Biochemist: This site on a RusA family crossover junction endodeoxyribonuclease sets a greasy helical patch among loops rich in lysine and arginine. How does a minibinder accommodate both oil and positive charge?

The target is: MYKIKKIILVIDNKTLAAYEKYYFLKHPKATKNPIKNPYHESINTWMIMKRPIMNHLKRQWKDFIVWFIENQGYTNLHIEKCDMKFITYYKTARKHDIDNSCPKFILDGLSESGLIVDDDSSHITSLTMECYVDKSNPRTEIEILASK

The starting binder, our first incumbent, is: VTEKERQRREDLDALAEYYERNVEGSKRRIERDRRELREAERRLLEAIRSGASPEEVREAIEDVDQADADLEDEQEILENRLDFALHFYEEAMA

This is the structural model for those sequences.
Amino acid sequence: MYKIKKIILVIDNKTLAAYEKYYFLKHPKATKNPIKNPYHESINTWMIMKRPIMNHLKRQWKDFIVWFIENQGYTNLHIEKCDMKFITYYKTARKHDIDNSCPKFILDGLSESGLIVDDDSSHITSLTMECYVDKSNPRTEIEILASK
Amino acid sequence: VTEKERQRREDLDALAEYYERNVEGSKRRIERDRRELREAERRLLEAIRSGASPEEVREAIEDVDQADADLEDEQEILENRLDFALHFYEEAMA
Repeated sequence: MYKIKKIILVIDNKTLAAYEKYYFLKHPKATKNPIKNPYHESINTWMIMKRPIMNHLKRQWKDFIVWFIENQGYTNLHIEKCDMKFITYYKTARKHDIDNSCPKFILDGLSESGLIVDDDSSHITSLTMECYVDKSNPRTEIEILASK
Repeated sequence: VTEKERQRREDLDALAEYYERNVEGSKRRIERDRRELREAERRLLEAIRSGASPEEVREAIEDVDQADADLEDEQEILENRLDFALHFYEEAMA
């Protein structure tokens, strides 16, 4: 019997501030938090990066998401099947194609954290992306509807 | 340590391309946004001087506010890309 039906996760500026404290404790010589926005680079930007750059960005986001899921208490739930919705709230009404919000690095982190078993099509049945503007509270909301 | 040297060269070449493409691209977008802001401000002043309707003036003010917000957002993007480049460089040289 599956116990958790719906999980709502919010990455906002409070989340970034909390990660900054964690990051500096773990990296005492660091002067800057690598996670600057509550959403990551658009697909049109990271897909054309050379592999070393893309891998570095991917690792930064994966480490952040693993910490985030641990902080939320959802490590190792191993959800086997789910539907997901990613809702991005941007600071400005710039032209944002909805596919620019592709959450590839976040999905990798959700898998690494053990929240979900894997991020392939056999485990994520549907993925919906929405984009809005909220100047005062830019953020990423993740809705997970577990079916197994 | 030839393998480390090869990896570092690959990393630095990738970083140089990132700078040329993404950082310099951001700088060009900032200059475009600055021009668009000045144009929006010019249109607002023309509307006021010509006695345009209050609705037309309000729309022109909203255009200035939007152009200013767009410029501010692009400046933050540039700062973030410069910070990313520094983080990447520091790890490549560690």

Structural biologist: It presents two helices bearing aromatic and acidic side chains. Every structure and change in binding here is computed, not measured.

Biochemist: On the binder's second helix, Phe84 rests against target Ile53, His56, Leu57 and Gln60. Would Phe84Met make the binder better?

Structural biologist: Probably not; it looks far worse, with no reliable placement on the target. Flexible methionine presumably cannot fill that patch as a flat ring does.

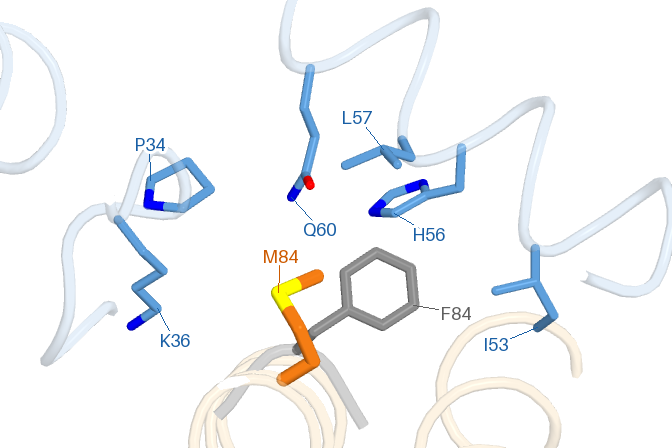
Phe84Met, with the old side chain gray, the new orange, and target residues including Ile53, His56, Leu57 and Gln60 blue. Dashes in these pictures mark polar contacts in a single prediction; some don't hold up in repeat predictions, and the text doesn't count them.

Biochemist: On its first helix, Ala14 touches target Lys50 and Pro52. Is Ala14Tyr harmful or helpful?

Structural biologist: Very harmful, by prediction. No convincing complex emerges, perhaps because the helix approaches too closely to admit a ring.

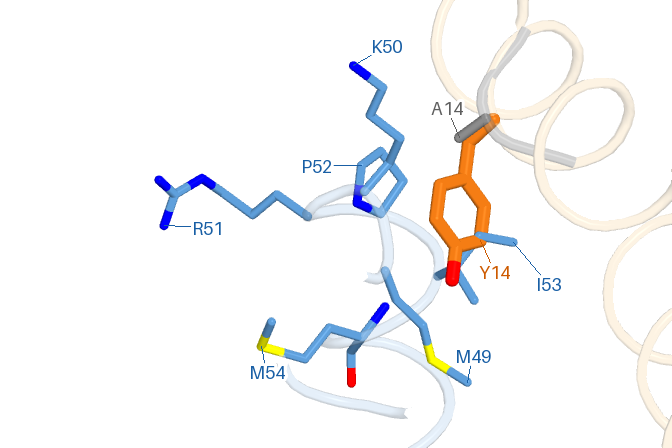
Ala14Tyr beside target Lys50, Pro52 and Ile53.

Biochemist: On the second helix, binder Asp73 touches target Thr92 and pairs with Arg94, while binder Asp83 pairs with target Lys32 and Lys36. Characterise Asp73Tyr together with Asp83Gly.

Structural biologist: Unfavourable: predicted binding suffers, and the arrangement becomes uncertain. Both swaps remove salt bridges, and glycine can loosen a helix, so neither can be singled out.

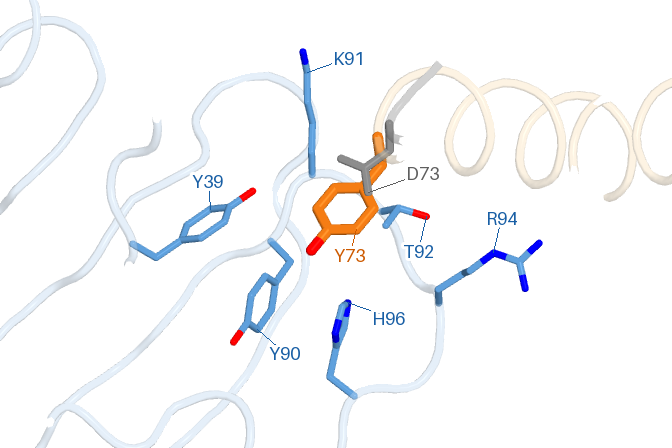
Asp73Tyr near target Lys91, Thr92 and Arg94.

Biochemist: Glu17, on the binder's first helix, forms a salt bridge with target Lys50. Does Glu17His improve binding, or is it a liability?

Structural biologist: It improves predicted binding, and this design becomes the incumbent. Histidine lies against Lys50 without the salt bridge. Elsewhere, binder Asn22 gains contacts with target Thr45 and Ile48, and binder Asp70 a hydrogen bond to target Thr92, so the benefit may come from better overall seating.

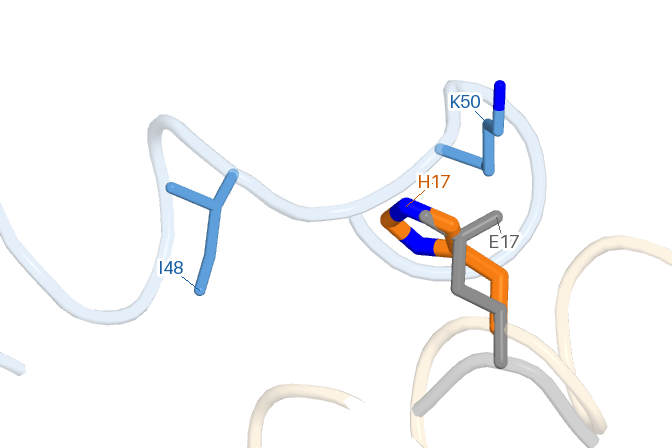
Glu17His with target Ile48 and Lys50.

Biochemist: That Asn22 hydrogen-bonds to the backbone of target Thr45 and touches Ile48. How should Asn22Phe rank against the incumbent?

Structural biologist: About level in the predictions, so it is not kept. The ring covers target Thr45, Ile48 and Met49, but the hydrogen bond goes, as do contacts made by binder Tyr18, Asp70 and Arg81. Gains and losses plausibly cancel.

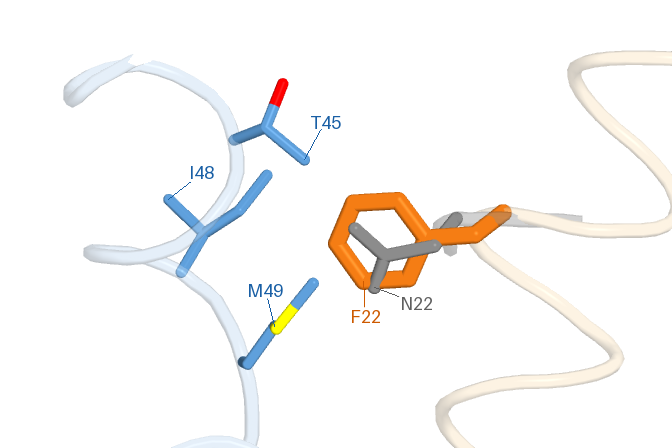
Asn22Phe beside target Thr45, Ile48 and Met49.

Biochemist: Binder Asp83 still bridges target Lys32 and Lys36. With Asp83Lys, would binding get stronger?

Structural biologist: No, it is expected to weaken. The binder sits differently, and the new lysine finds no lasting partner, probably repelled by the target's lysines.

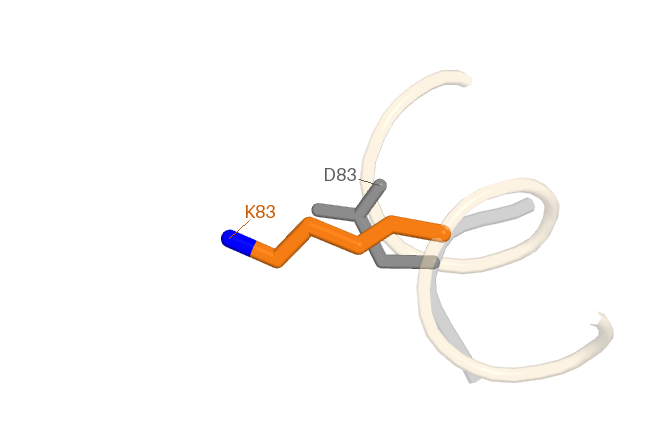
Asp83Lys, with no target residue drawn.

Biochemist: On the second helix, binder Asp70 hydrogen-bonds to target Thr92 and leans on Arg94. Would Asp70Gln be better?

Structural biologist: Probably not; it looks unchanged, and aspartate stays. Glutamine touches target Thr92 and bonds to the backbone of Ala93, while binder Asp73 picks up a hydrogen bond to Thr92. One polar network seems to replace another.

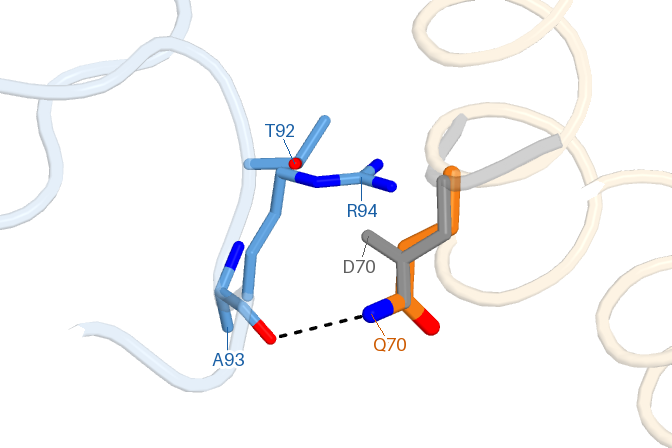
Asp70Gln with target Thr92, Ala93 and Arg94.

Biochemist: Tyr18, on the binder's first helix, lies against target Met49 and Ile53. Does Tyr18Trp help or harm the complex?

Structural biologist: It harms the modelled complex greatly. Tryptophan reaches the same residues, but binder Asn22 loses its hold on target Thr45 and Ile48, and binder Asp70 its bond to target Thr92. The larger ring may nudge the binder out of position.

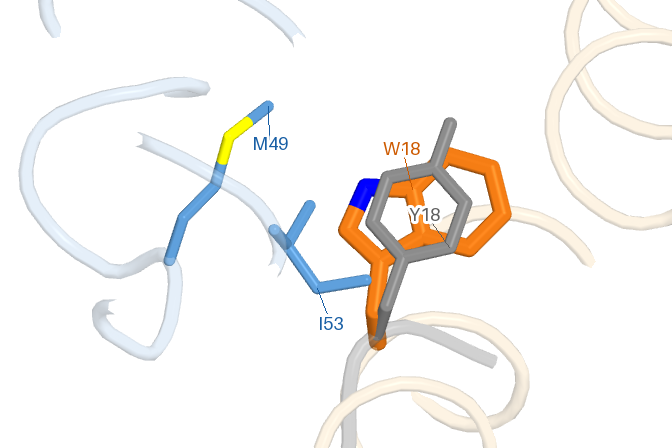
Tyr18Trp against target Met49 and Ile53.

Biochemist: Binder His17 rests on target Lys50. How would you describe the effect of His17Arg?

Structural biologist: Strongly unfavourable for predicted binding, with no dependable docking. A full positive charge beside that lysine is a likely cause; histidine is mostly neutral.

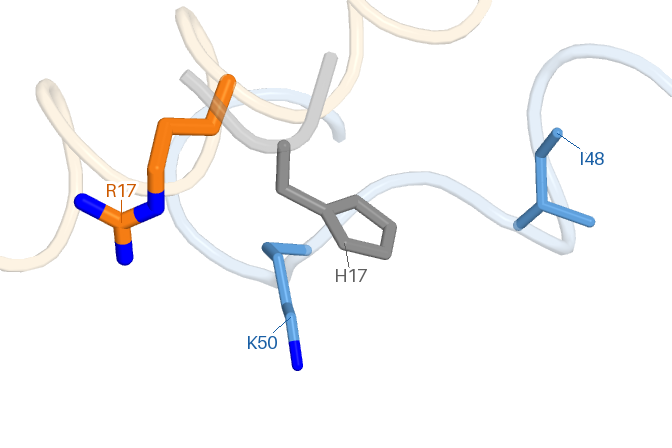
His17Arg near target Ile48 and Lys50.

Biochemist: Binder Tyr18 meets target Met49 and Ile53, and binder Asp70 meets target Thr92 and Arg94. Is Tyr18Val with Asp70Glu an improvement or a liability?

Structural biologist: A severe predicted liability, leaving the binder's position unresolved. Valine may fall short of the patch, or glutamate may overreach at the loop; this design cannot separate them.

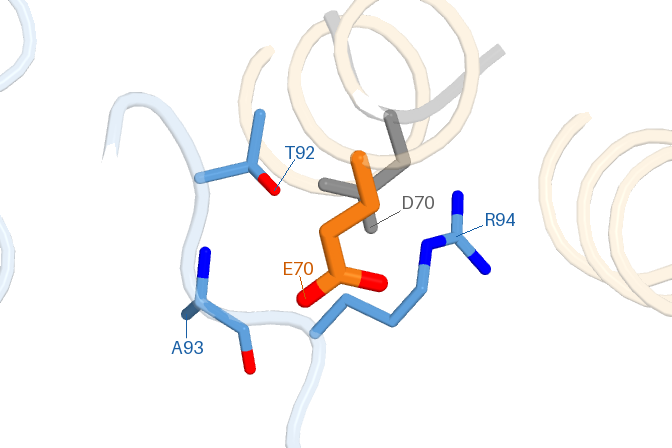
Asp70Glu beside target Thr92, Ala93 and Arg94.

Biochemist: Glu74, on the binder's second helix, makes a salt bridge with target Arg94. Where does Glu74Ile rank?

Structural biologist: Below the incumbent in computed binding. Isoleucine only grazes the arginine, and binder Asp70 loses its bond to target Thr92. The charge pairing appears to matter.

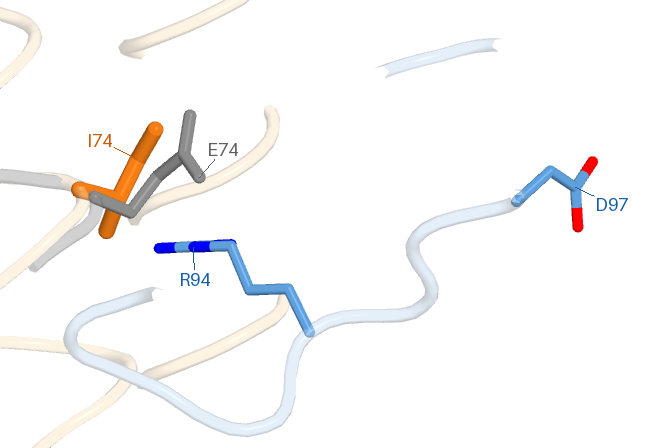
Glu74Ile with target Arg94 and Asp97.

Biochemist: Return to binder Asp83, paired with target Lys32 and Lys36. If the binder carried Asp83Thr, would it hold more tightly?

Structural biologist: No, predicted binding weakens sharply, and no trustworthy complex forms. Even a neutral replacement fares badly, suggesting that those lysines call for a negative charge.

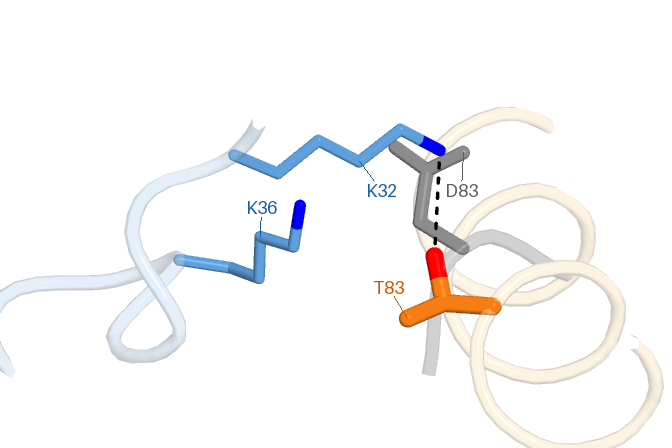
Asp83Thr near target Lys32 and Lys36.

Biochemist: A helical turn away, binder Asn80 touches target Lys36. Would Asn80Val make a better binder?

Structural biologist: Probably not; it looks much worse, and there is no clear placement to inspect. Branched, nonpolar valine may suit neither the helix nor these polar surroundings.

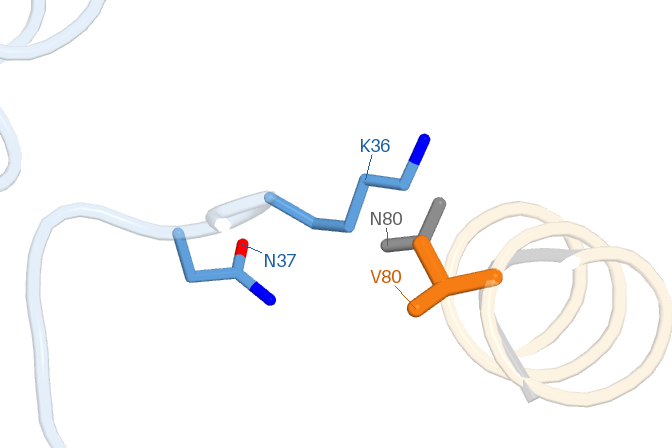
Asn80Val beside target Lys36 and Asn37.

Biochemist: Tyr18Asp replaces the binder's ring on target Met49 and Ile53 with an acid. Harmful or helpful?

Structural biologist: Very harmful in the prediction, which cannot settle on a complex. Although the wider site is positive, these neighbours are greasy, and burying a carboxylate there is probably costly.

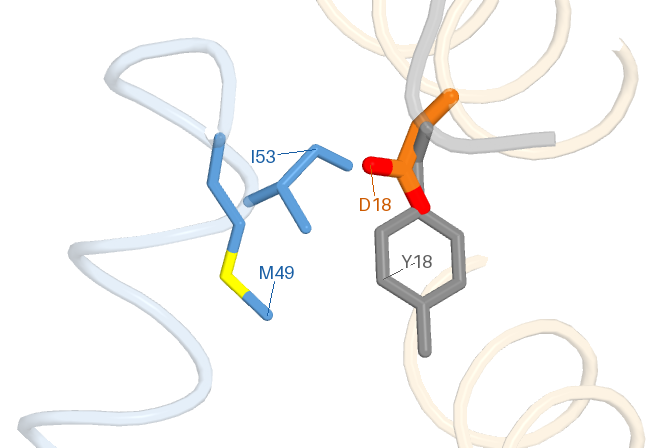
Tyr18Asp with target Met49 and Ile53.

Biochemist: Ala69, on the binder's second helix, just brushes target Thr92. Characterise Ala69Gly.

Structural biologist: Neutral: predicted binding is essentially unaltered, and alanine stays. Glycine makes no persistent contact, and binder Asp70 loses its bond to Thr92. Apparently neither the methyl group nor that bond is decisive.

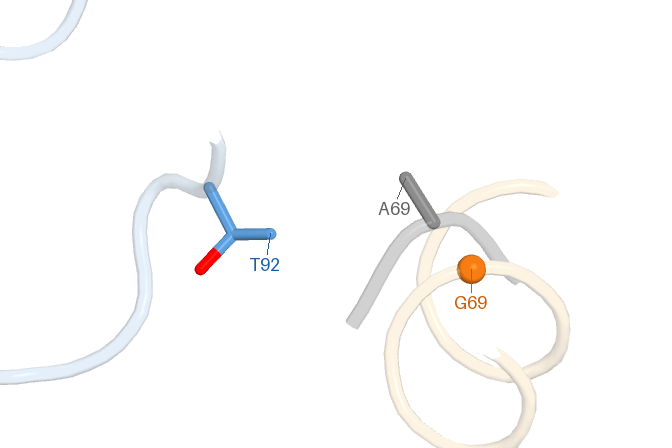
Ala69Gly near target Thr92.

Biochemist: Further along, binder Phe88 covers target Pro52, Ile53 and His56. Does Phe88Leu improve binding or detract from it?

Structural biologist: It detracts, as modelled. Leucine keeps Ile53 and His56 but misses Pro52, and binder Leu15 loses touch with target Ile53. New contacts from binder Ala14, Asp70 and Asp73 do not compensate, so the ring's reach seems important.

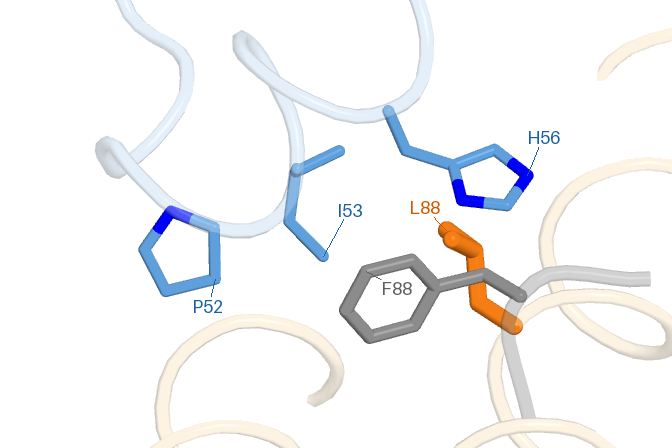
Phe88Leu against target Pro52, Ile53 and His56.

Biochemist: Arg21, on the binder's first helix, lies against target Ile48. How does Arg21Val compare with the incumbent?

Structural biologist: It ranks above it in predicted binding and takes over, retaining His17. Valine touches the same isoleucine, so the contacts alone do not explain the gain. Shedding a flexible positive side chain near a positive target may help.

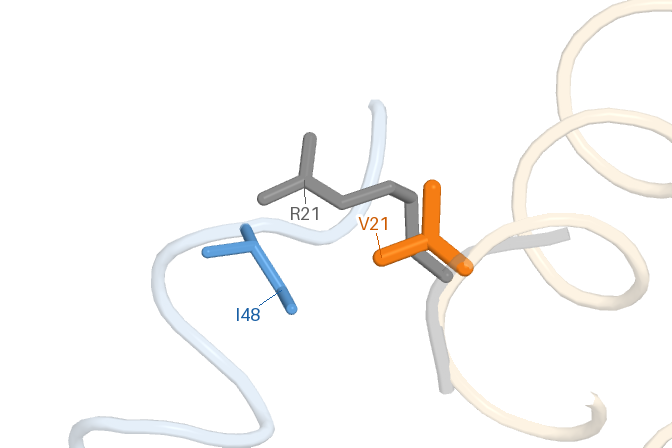
Arg21Val beside target Ile48.

Biochemist: On that helix, binder Asn22 still contacts target Ile48 and the Thr45 backbone, while binder Arg29 sits near target Arg94. Would Asn22Phe with Arg29Gln strengthen binding?

Structural biologist: Yes, it is predicted to, and both are kept. Phenylalanine spreads over target Thr45, Ile48 and Met49, and glutamine scarcely reaches Arg94. Binder Val21 loses contact with Ile48, and binder Arg81 its bond to Thr45. Broader packing and reduced repulsion could both contribute. Asn22Phe alone was neutral, but that was with Arg21 present, so neither swap can take sole credit.

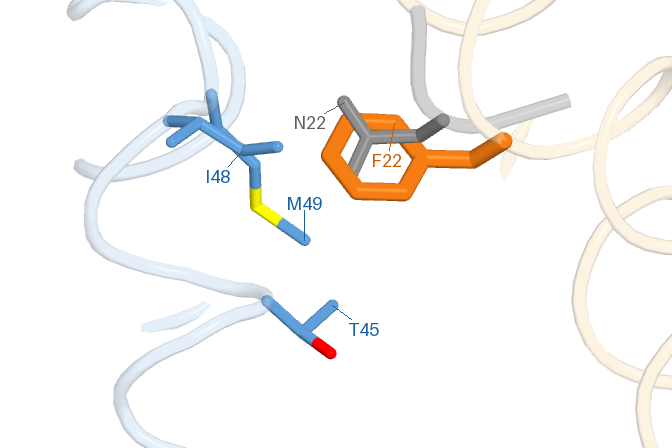
Asn22Phe with target Thr45, Ile48 and Met49.

Biochemist: Which design comes out best overall?

Structural biologist: The one carrying Glu17His, Arg21Val, Asn22Phe and Arg29Gln. Its predicted binding is far better than the starting binder's, and its interface is confidently modelled.

Its sequence is: VTEKERQRREDLDALAHYYEVFVEGSKRQIERDRRELREAERRLLEAIRSGASPEEVREAIEDVDQADADLEDEQEILENRLDFALHFYEEAMA

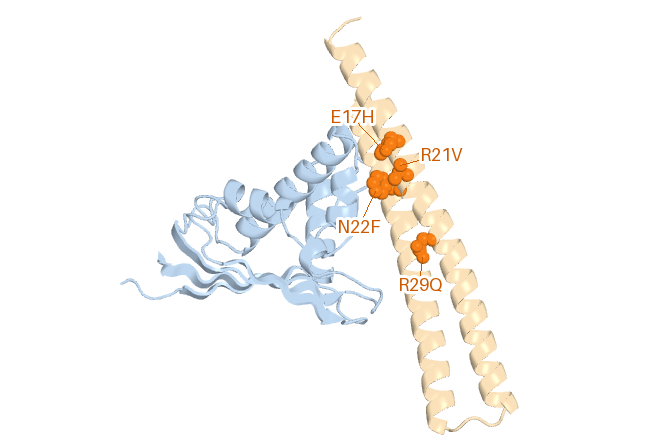
The whole final complex, with the target pale blue, the binder pale orange and side chains that differ from the start as orange spheres.

Biochemist: So what does this target want from a binder?

Structural biologist: The predictions favour a fitted aromatic core, with binder Tyr18, Phe84 and Phe88 gathered around target Ile53, and a small residue at binder position 14. Around the core they favour acids facing the basic loops, notably binder Asp83 at target Lys32 and Lys36 and binder Glu74 at target Arg94, with the binder's polar Asn80 retained. Binder positions 69 and 70 seem more tolerant.

Along the binder's first helix, they favour largely uncharged side chains: histidine at 17, valine at 21, and phenylalanine at 22 together with glutamine at 29. They argue against positive charge facing the target's lysines, removing the acids at 74 or 83, trading the core rings for nonaromatic side chains, and adding bulk at 14 or 18.